# A nanobody on a DUF4469 domain: side chains at the interface

## The starting design and how it sat

The target was a DUF4469 domain-containing protein from Riemerella, and the binder was a nanobody of 122 residues. Both chains are numbered sequentially from their first residue, so the nanobody numbers follow no antibody scheme.

Target sequence: MSVFSITDKATGKADGTLTKGKNAEIKGTYIKIDGDNPKNGIVFKNLDNQNEVKLAKDSIVINEPSRVLILVPSDLEAGNYELSITTQSSKGSILLKEPRTETLNTPITIV

Starting binder sequence: QVQLQESGGGLVQPGGSLRLSCSASGSISGILAMGWYRQALGKQRELVANIPADGITVYIDSVKGRFTISRDNAKNMVYLQMNSLKPEDTAVYFCNALKRPGSNSPSINSYWGQGTQVTVSS

A model of the two together, with the target as the first chain:
Amino acid sequence: MSVFSITDKATGKADGTLTKGKNAEIKGTYIKIDGDNPKNGIVFKNLDNQNEVKLAKDSIVINEPSRVLILVPSDLEAGNYELSITTQSSKGSILLKEPRTETLNTPITIV
Amino acid sequence: QVQLQESGGGLVQPGGSLRLSCSASGSISGILAMGWYRQALGKQRELVANIPADGITVYIDSVKGRFTISRDNAKNMVYLQMNSLKPEDTAVYFCNALKRPGSNSPSINSYWGQGTQVTVSS
Repeated sequence: MSVFSITDKATGKADGTLTKGKNAEIKGTYIKIDGDNPKNGIVFKNLDNQNEVKLAKDSIVINEPSRVLILVPSDLEAGNYELSITTQSSKGSILLKEPRTETLNTPITIV
Repeated sequence: QVQLQESGGGLVQPGGSLRLSCSASGSISGILAMGWYRQALGKQRELVANIPADGITVYIDSVKGRFTISRDNAKNMVYLQMNSLKPEDTAVYFCNALKRPGSNSPSINSYWGQGTQVTVSS
């Protein structure tokens, strides 16, 4: 699993800035969120207070092996975040027994 | 460890201007971003502006067009120019830096200054 970029669809920026209530596009390899483990999903961790917000399933608008489109929650506090993706996806058709998590190298700034 | 020290706060009338400064010292190599947060009495600390090491500055909507964040890498300084100040800008302003604690660490640490009070009052 590898993440290449995250792009704010409201502004076109790919520097980790995301707009509340607008779409963001994550590109990568084997990033489809798949499997029955409740840990699967996308988590924003606030770097001020360490609070975590797990993205609702309905906010994952496109969910493909190379491309995930999300709706950034409109009530997410503006700030700096660590974004992580947890999934049981792998190369090929076989799901992992245990989910794996990739944390984006770029800090995410929600405005 | 990153040590941050804010200065430039004070009392100003509505419509006035202040310039906040933040000096960074200690283990400052590899800082990913710096920024300003503010905390009004009885409220949670909120982002004001962020300046990444290799990206574009961002602002929350309520300060766009009035505040400007800038960076002087030679002096390890970050500034917040605040123009057209309003009473709702009254808060303690904190400098923030984001850094990985080590070369192999996946996590990002936040470092904070002590804060500088800005009061906008008629």

Every structure and every outcome described here was computed, not measured, and laboratory experiments could disagree.

In the modelled complex, the binder lay against target strands containing T17, G79, N80, E82, T109 and V111, and against loops containing D15, G16, L47, D48, A78, N105 and P107. Its framework supplied a salt bridge from R45 to target D48, hydrogen bonds from Y37 to N80, packing of binder L47 on A78 and G79, and packing of W112 on D48. In CDR1, L32 rested on P107. In CDR2, N50 hydrogen-bonded to N80 and T109, while V58 packed on T17 and V111. CDR3 contributed most: L98 packed on target L47, N80 and P107, I108 packed on L47 and P107, and its backbone hydrogen-bonded to E82. The side chains of R100 and S110 hydrogen-bonded to the backbone of N105 and L47, respectively.

Candidates were made one after another, each carrying two changes to the best design so far.

## CDR2 and CDR3 across L47, N80 and V111

The first candidate combined I56V in CDR2 with S110N in CDR3. On this prediction, the pair would make binding much weaker, so the starting design stayed the best so far. I56 had only grazed target K13 and D15, whereas the S110 side chain hydrogen-bonded to the backbone of L47. The model could not place the changed complex with confidence, leaving the new contacts unknown. Asparagine is bulkier than serine, so crowding at 110 may have contributed, but the two changes were not separated.

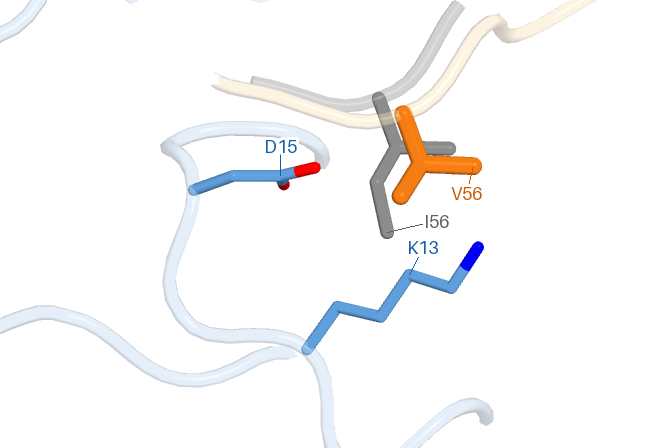
I56V in close-up, with the old side chain in gray, the new one in orange and target residues K13 and D15 in blue. These views use one predicted model apiece and draw its polar contacts as dashes; the description keeps to bonds found in a majority of the models.

The next candidate joined V58Y in CDR2 to L98Y in CDR3. The V58Y and L98Y variant — drop; it was predicted to bind the target far worse. V58 had packed on T17 and V111, and L98 on L47, N80 and P107. With tyrosine at both positions, no reliable arrangement emerged. Tyrosine is much larger than valine or leucine and carries a polar hydroxyl, which probably suited these close, largely greasy contacts poorly. Both original residues were kept.

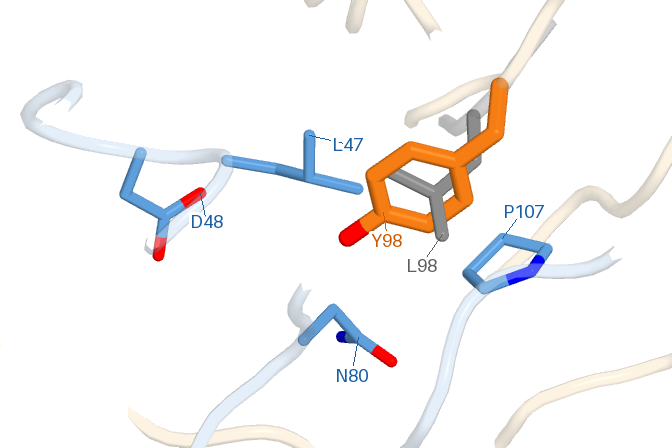
L98Y in close-up, with target residues L47, D48, N80 and P107.

N50I in CDR2 was then tried with S107E in CDR3. Once these were introduced, the predicted interaction between binder and target weakened greatly, and neither was kept. N50 had hydrogen-bonded to N80 and T109, and S107 had lightly touched E82. The model gave no trustworthy placement for the new side chains. Isoleucine's side chain cannot form hydrogen bonds, a likely handicap at 50, although S107E may also have played a part.

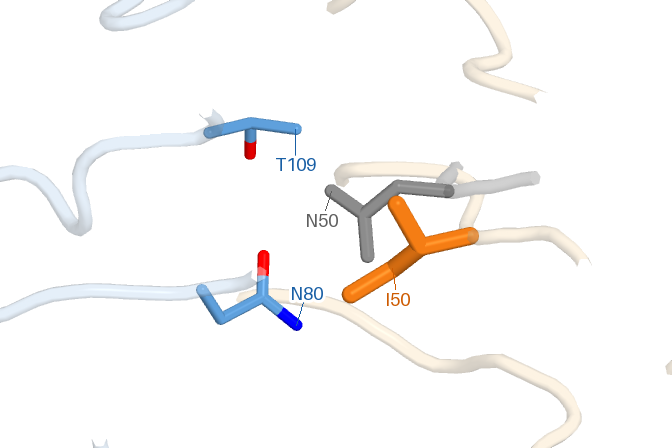
N50I in close-up, with target residues N80 and T109.

Another candidate paired G55F in CDR2 with S110Q in CDR3. Note: this combination was expected to weaken the complex with the target severely, and the best design so far was unchanged. G55 had made no steady contact, while S110 had held the backbone of L47 through its side chain. The position of the altered binder was too uncertain to read new contacts. Glutamine is considerably longer than serine and may not have fitted the same space, but G55F could equally have been responsible.

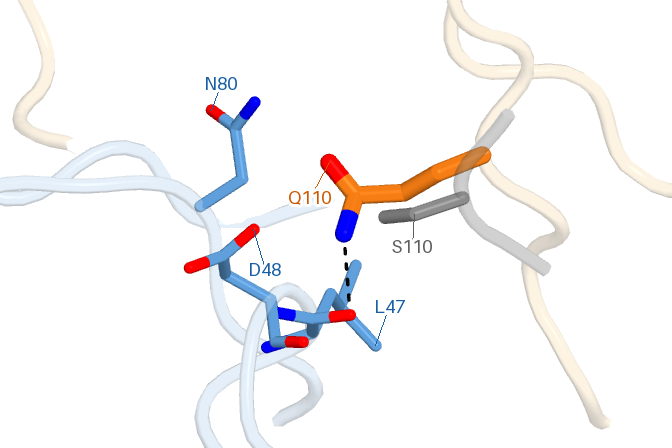
S110Q in close-up, with target residues L47, D48 and N80.

## The CDR2 tip near G16 and CDR3 near E82

P52F and T57R, both in CDR2, were introduced together. My guess, following the computed ranking, is that this pair strengthens binding; both changes were carried forward into a new best design so far. P52 and T57 had made no steady target contacts. F52 now packed on G16, P107 and T109, while R57 still had no steady partner. The broad, nonpolar ring of phenylalanine probably added useful contact surface, though neither change was tested alone.

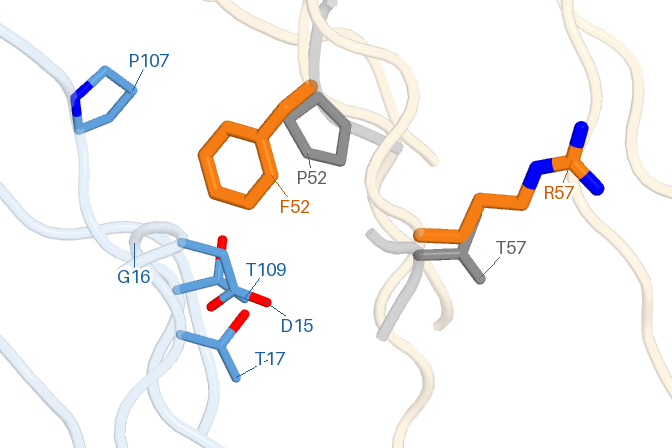
P52F and T57R in close-up, with target residues D15, G16, T17, P107 and T109.

In CDR3, P106V was combined with I108V. This yielded a binder that, compared with the best design so far, was predicted to grip the target far less firmly, and it was set aside. P106 had only brushed E82 and T103. I108 had packed on L47, E82 and P107, with its backbone hydrogen-bonded to E82. No dependable pose was found for the pair. Valine is smaller than isoleucine, so it may have filled the space at 108 less well, but P106V clouds that reading.

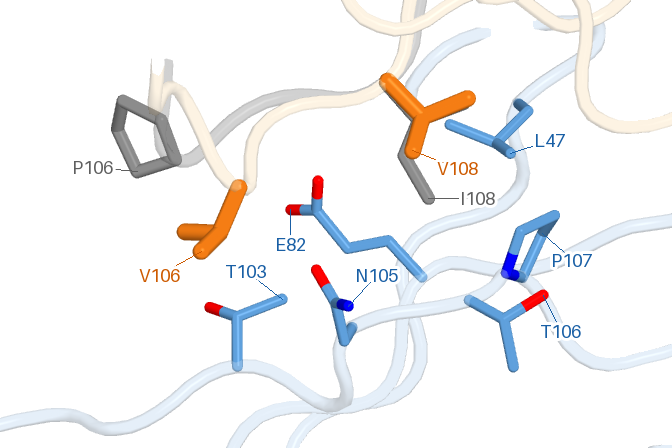
I108V and P106V in close-up, with target residues L47, E82, T103, N105, T106 and P107.

I108V appeared again, this time beside N50S in CDR2. On this prediction, the two changes would make binding much weaker, and N50 and I108 both remained. N50 had still been hydrogen-bonding to N80 and T109, and I108 had kept its contacts with L47, E82 and P107. The model could not settle the altered complex. Serine is polar but shorter than asparagine, so it may not have reached both partners; the contribution of I108V remained unresolved.

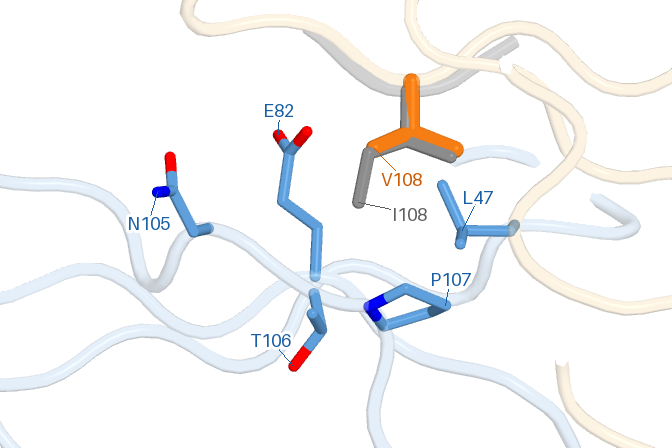
I108V in close-up, laid onto the earlier design's pose, with target residues L47, E82, N105, T106 and P107.

The following candidate changed the new phenylalanine through F52Y and added S110D. The F52Y and S110D variant — drop; it was predicted to bind the target far worse. F52 had packed on G16, P107 and T109, while the S110 side chain had bonded to the backbone of L47. Where the new residues would sit could not be established. Aspartate put a negative charge where serine had been neutral, a plausible burden, but the added hydroxyl at 52 was not tested separately.

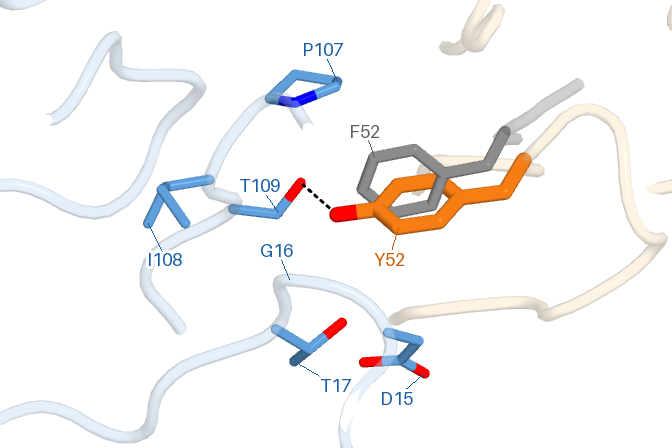
F52Y in close-up, with target residues D15, G16, T17, P107, I108 and T109.

## CDR1 and CDR3 around N105 and P107

I56L in CDR2 was joined to S107A in CDR3. Once both were present, the predicted interaction weakened greatly, so neither was retained. Yet the local contacts survived: L56 packed on D15 as I56 had, and A107 still lightly touched E82. Elsewhere, binder L47 no longer packed on A78, and N50 lost its hydrogen bond to T109. These modest losses do not clearly account for so large a drop.

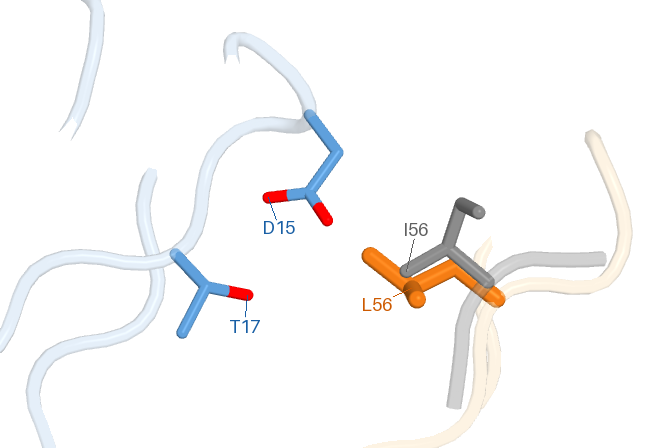
I56L in close-up, with target residues D15 and T17.

R100Y and S110D, both in CDR3, formed the next candidate. Note: together they were expected to weaken the complex with the target severely, and R100 and S110 were kept. The R100 side chain had hydrogen-bonded to the backbone of L104 and N105 and packed on N105, while S110 had held the backbone of L47. No reliable pose showed what replaced those contacts. Tyrosine lacks arginine's positive charge and long, flexible chain, which may have mattered, but S110D prevents a firm assignment.

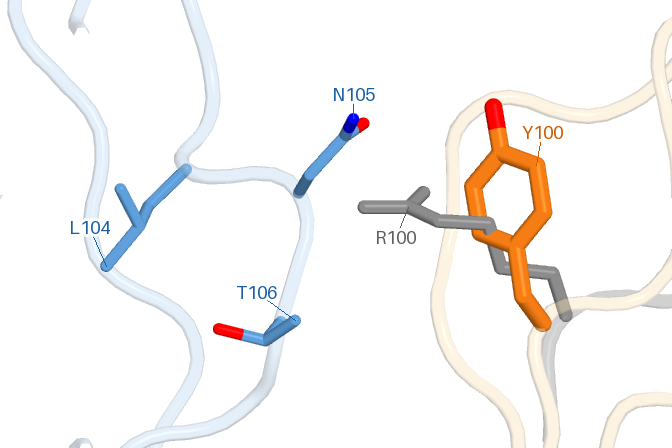
R100Y in close-up, laid onto the earlier design's pose, with target residues L104, N105 and T106.

A33I in CDR1 was then combined with F52Q in CDR2. My guess, again from the computed ranking, is that the pair weakens binding considerably; it was not carried forward. I33 gained packing on P107, but Q52 only skimmed D15, whereas F52 had packed on G16, P107 and T109. V58 also lost V111, R100 its bond to the backbone of L104, and I108 its backbone bond to E82. Replacing a nonpolar aromatic ring with a polar chain probably cost more than I33 returned.

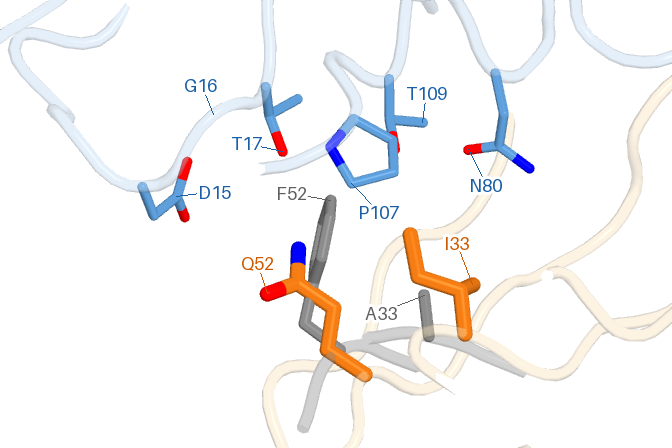
F52Q and A33I in close-up, with target residues D15, G16, T17, N80, P107 and T109.

L32Y in CDR1 was paired with S110G in CDR3. This yielded a binder predicted to grip the target far less firmly than the best design so far, which retained L32 and S110. L32 had packed on P107, and S110 had used its side chain to bond to the backbone of L47. The changed complex had no trustworthy arrangement. Glycine has no side chain with which to make that bond, a likely loss, although L32Y could also have contributed.

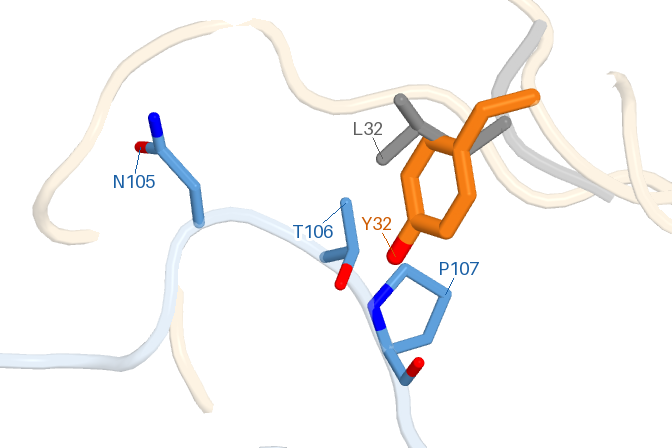
L32Y in close-up, laid onto the earlier design's pose, with target residues N105, T106 and P107.

N96K and I108V, both in CDR3, came next. On this prediction, they would make binding much weaker, and both were rejected. N96 had made only slight contact with N80, while I108 had packed on L47, E82 and P107 and bonded to E82 through its backbone. The placement was again too uncertain to interpret. Lysine introduced both length and positive charge at 96, which may have been disruptive, but I108V could not be ruled out as the cause.

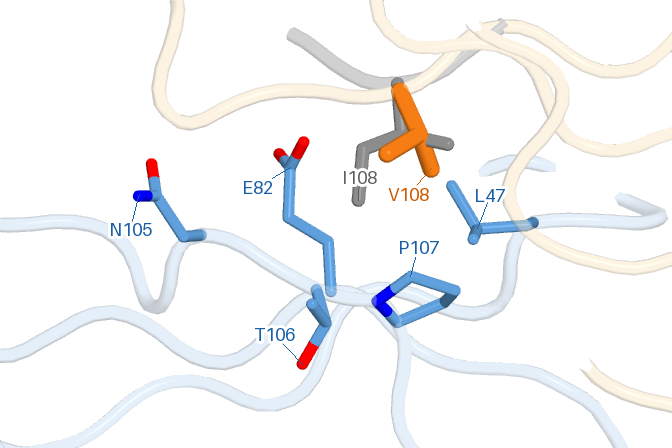
I108V in close-up, laid onto the earlier design's pose, with target residues L47, E82, N105, T106 and P107.

## CDR3 by E82 and CDR2 by D15

P106D was tried with I108F, again within CDR3. The P106D and I108F variant — drop; it was predicted to bind the target far worse. F108 kept packing on L47, E82 and P107 and added N105 and T106, while S107 gained a hydrogen bond to E82. However, the backbone bond from position 108 to E82 disappeared, F52 lost P107, and R100 lost the backbone of L104. D106 still lightly touched E82, and repulsion between two negative charges may have outweighed the added packing.

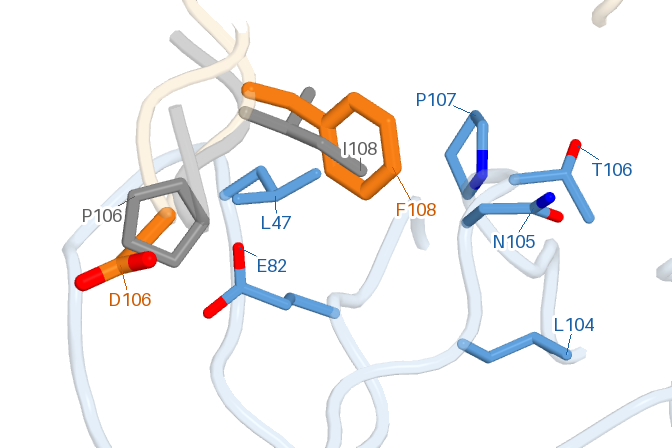
I108F and P106D in close-up, with target residues L47, E82, L104, N105, T106 and P107.

I56V returned, now with P106T in CDR3. Once these were introduced, the predicted interaction between binder and target strengthened, and both changes were carried forward into a new best design so far. V56 packed on D15 as I56 had, and T106 brushed E82 and T103 much as P106 had. R100 lost its bond to the backbone of L104 but kept N105. These contacts do not explain the gain. The result does show that V56 was tolerable in this later background.

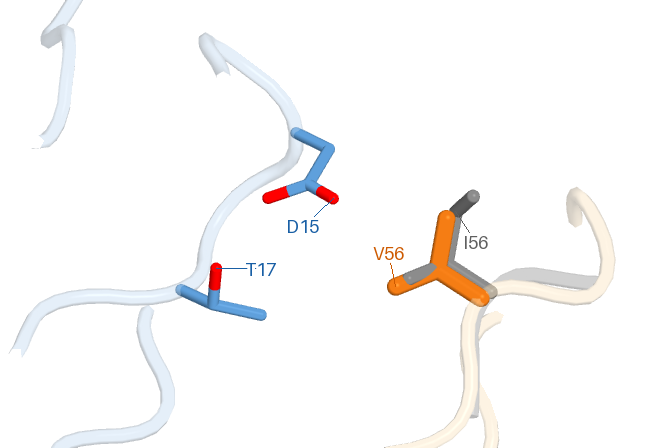
I56V in close-up, with target residues D15 and T17.

S107Y was combined with I108N in CDR3. Note: the pair was expected to weaken the complex with the target severely, and it was not adopted. S107 had made only slight contact with E82, while I108 had packed on L47 and P107 and used its backbone to bond to E82. The model offered no dependable view of the altered loop. Asparagine's polar side chain was probably a poor substitute for isoleucine in that packing, though the bulky Y107 may also have interfered.

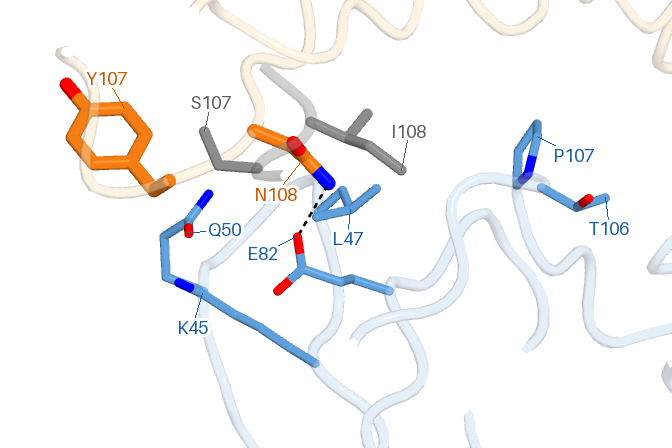
I108N and S107Y in close-up, with target residues K45, L47, Q50, E82, T106 and P107.

L32I in CDR1 was joined to V56L in CDR2. My guess, in line with the computed ranking, is that this pair weakens binding greatly; L32 and V56 stayed. L32 had packed on P107 and V56 on D15. Both replacements were nonpolar, and no confident placement showed how their contacts changed. Differences in side-chain shape may have mattered, but the earlier contacts alone do not explain the size of the drop.

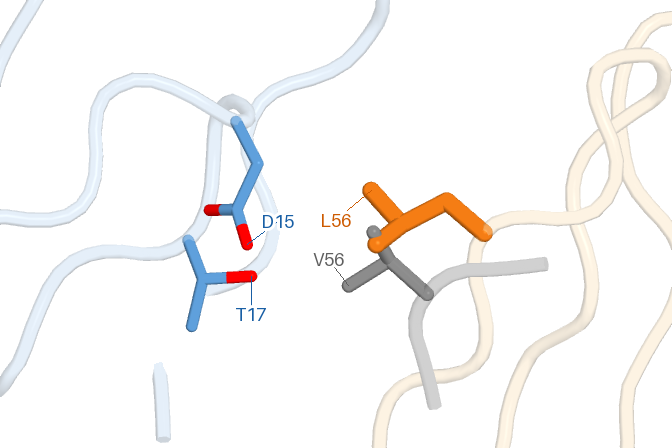
V56L in close-up, with target residues D15 and T17.

Y59W in CDR2 accompanied R100E in CDR3. This yielded a binder predicted to grip the target far less firmly than the best design so far, so both original residues remained. Y59 had barely met V111, whereas the R100 side chain had bonded to the backbone of N105 and packed on that residue. The new complex could not be positioned reliably. R100E reversed the charge at a contacting position, a likely problem, but Y59W was not isolated.

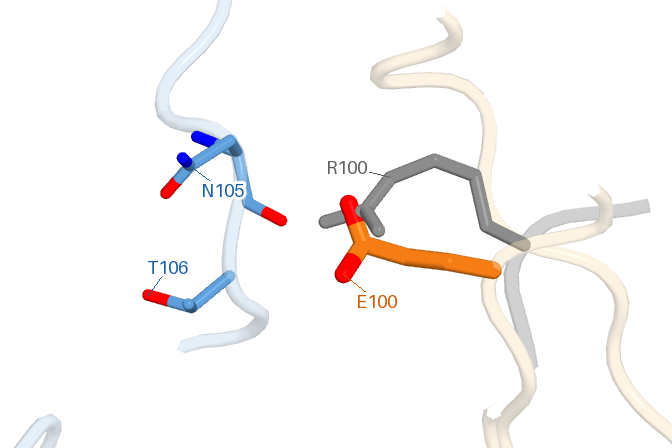
R100E in close-up, laid onto the earlier design's pose, with target residues N105 and T106.

L32Q in CDR1 was tested alongside L98F in CDR3. On this prediction, the pair would make binding much weaker, and neither was retained. L32 had packed on P107, while L98 had packed on L47, N80 and P107. No settled pose revealed the replacement contacts. Glutamine's polar end was probably less suited than leucine to packing on P107, although the larger ring at 98 may have contributed.

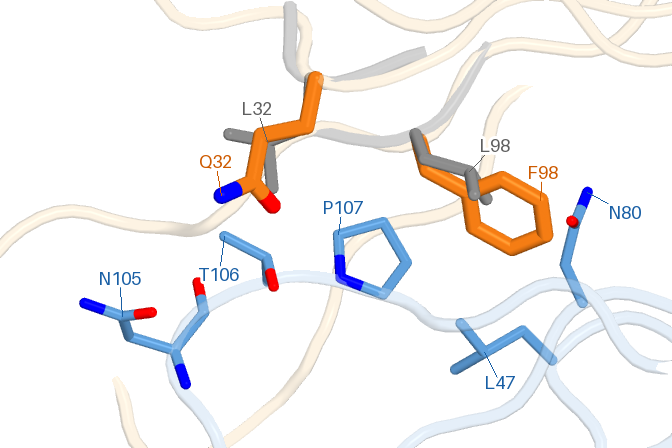
L98F and L32Q in close-up, laid onto the earlier design's pose, with target residues L47, N80, N105, T106 and P107.

## The complete interface

The overall best design carried P52F, I56V, T57R and P106T, and was predicted to bind far better than the starting design. F52 packed on G16 and T109, V56 on D15, and V58 on T17, T109 and V111. The framework contacts and the main CDR3 contacts remained.

Final binder sequence: QVQLQESGGGLVQPGGSLRLSCSASGSISGILAMGWYRQALGKQRELVANIFADGVRVYIDSVKGRFTISRDNAKNMVYLQMNSLKPEDTAVYFCNALKRPGSNSTSINSYWGQGTQVTVSS

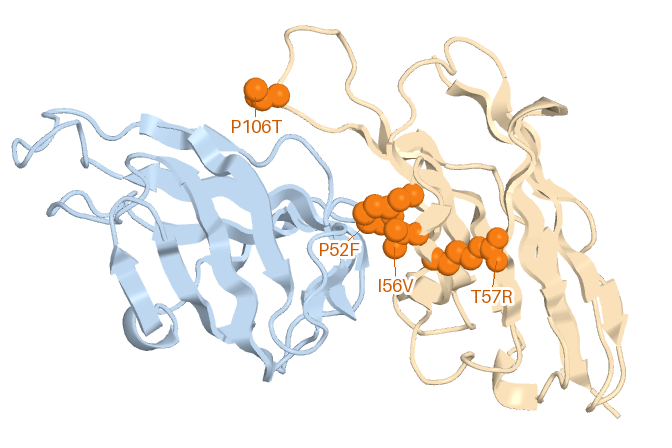
The whole final complex, with the target in pale blue, the binder in pale orange and the side chains that differ from the start shown as orange spheres.

## What this target asks of a binder

The predictions favor a nonpolar CDR3 core, with leucine at 98 and isoleucine at 108, against L47 and P107. Tyrosine or phenylalanine at 98, and valine, phenylalanine or asparagine at 108, appeared only in much weaker candidates. L32 seems to support the same surface: tyrosine, isoleucine and glutamine there all fared badly. Every one of these changes had a partner, so the individual penalties remain uncertain.

Around that core, the predictions favor specific polar side chains: asparagine at 50 for N80 and T109, arginine at 100 for the backbone of N105, and small serine at 110 for the backbone of L47. Five candidates changed S110, to asparagine, glutamine, aspartate or glycine, and all were much weaker, always with a second change present. Y37 and the R45 salt bridge to D48 appear useful too, but were never varied.

In CDR2, phenylalanine at 52 is favored over the tyrosine or glutamine tried later, and valine at 56 over leucine, again with paired changes limiting certainty. V58 is best left small and nonpolar on present evidence. Near E82, added negative charge at 106 or 107 looks risky, while threonine at 106 was accepted. R57 made no steady contact, so its value remains open.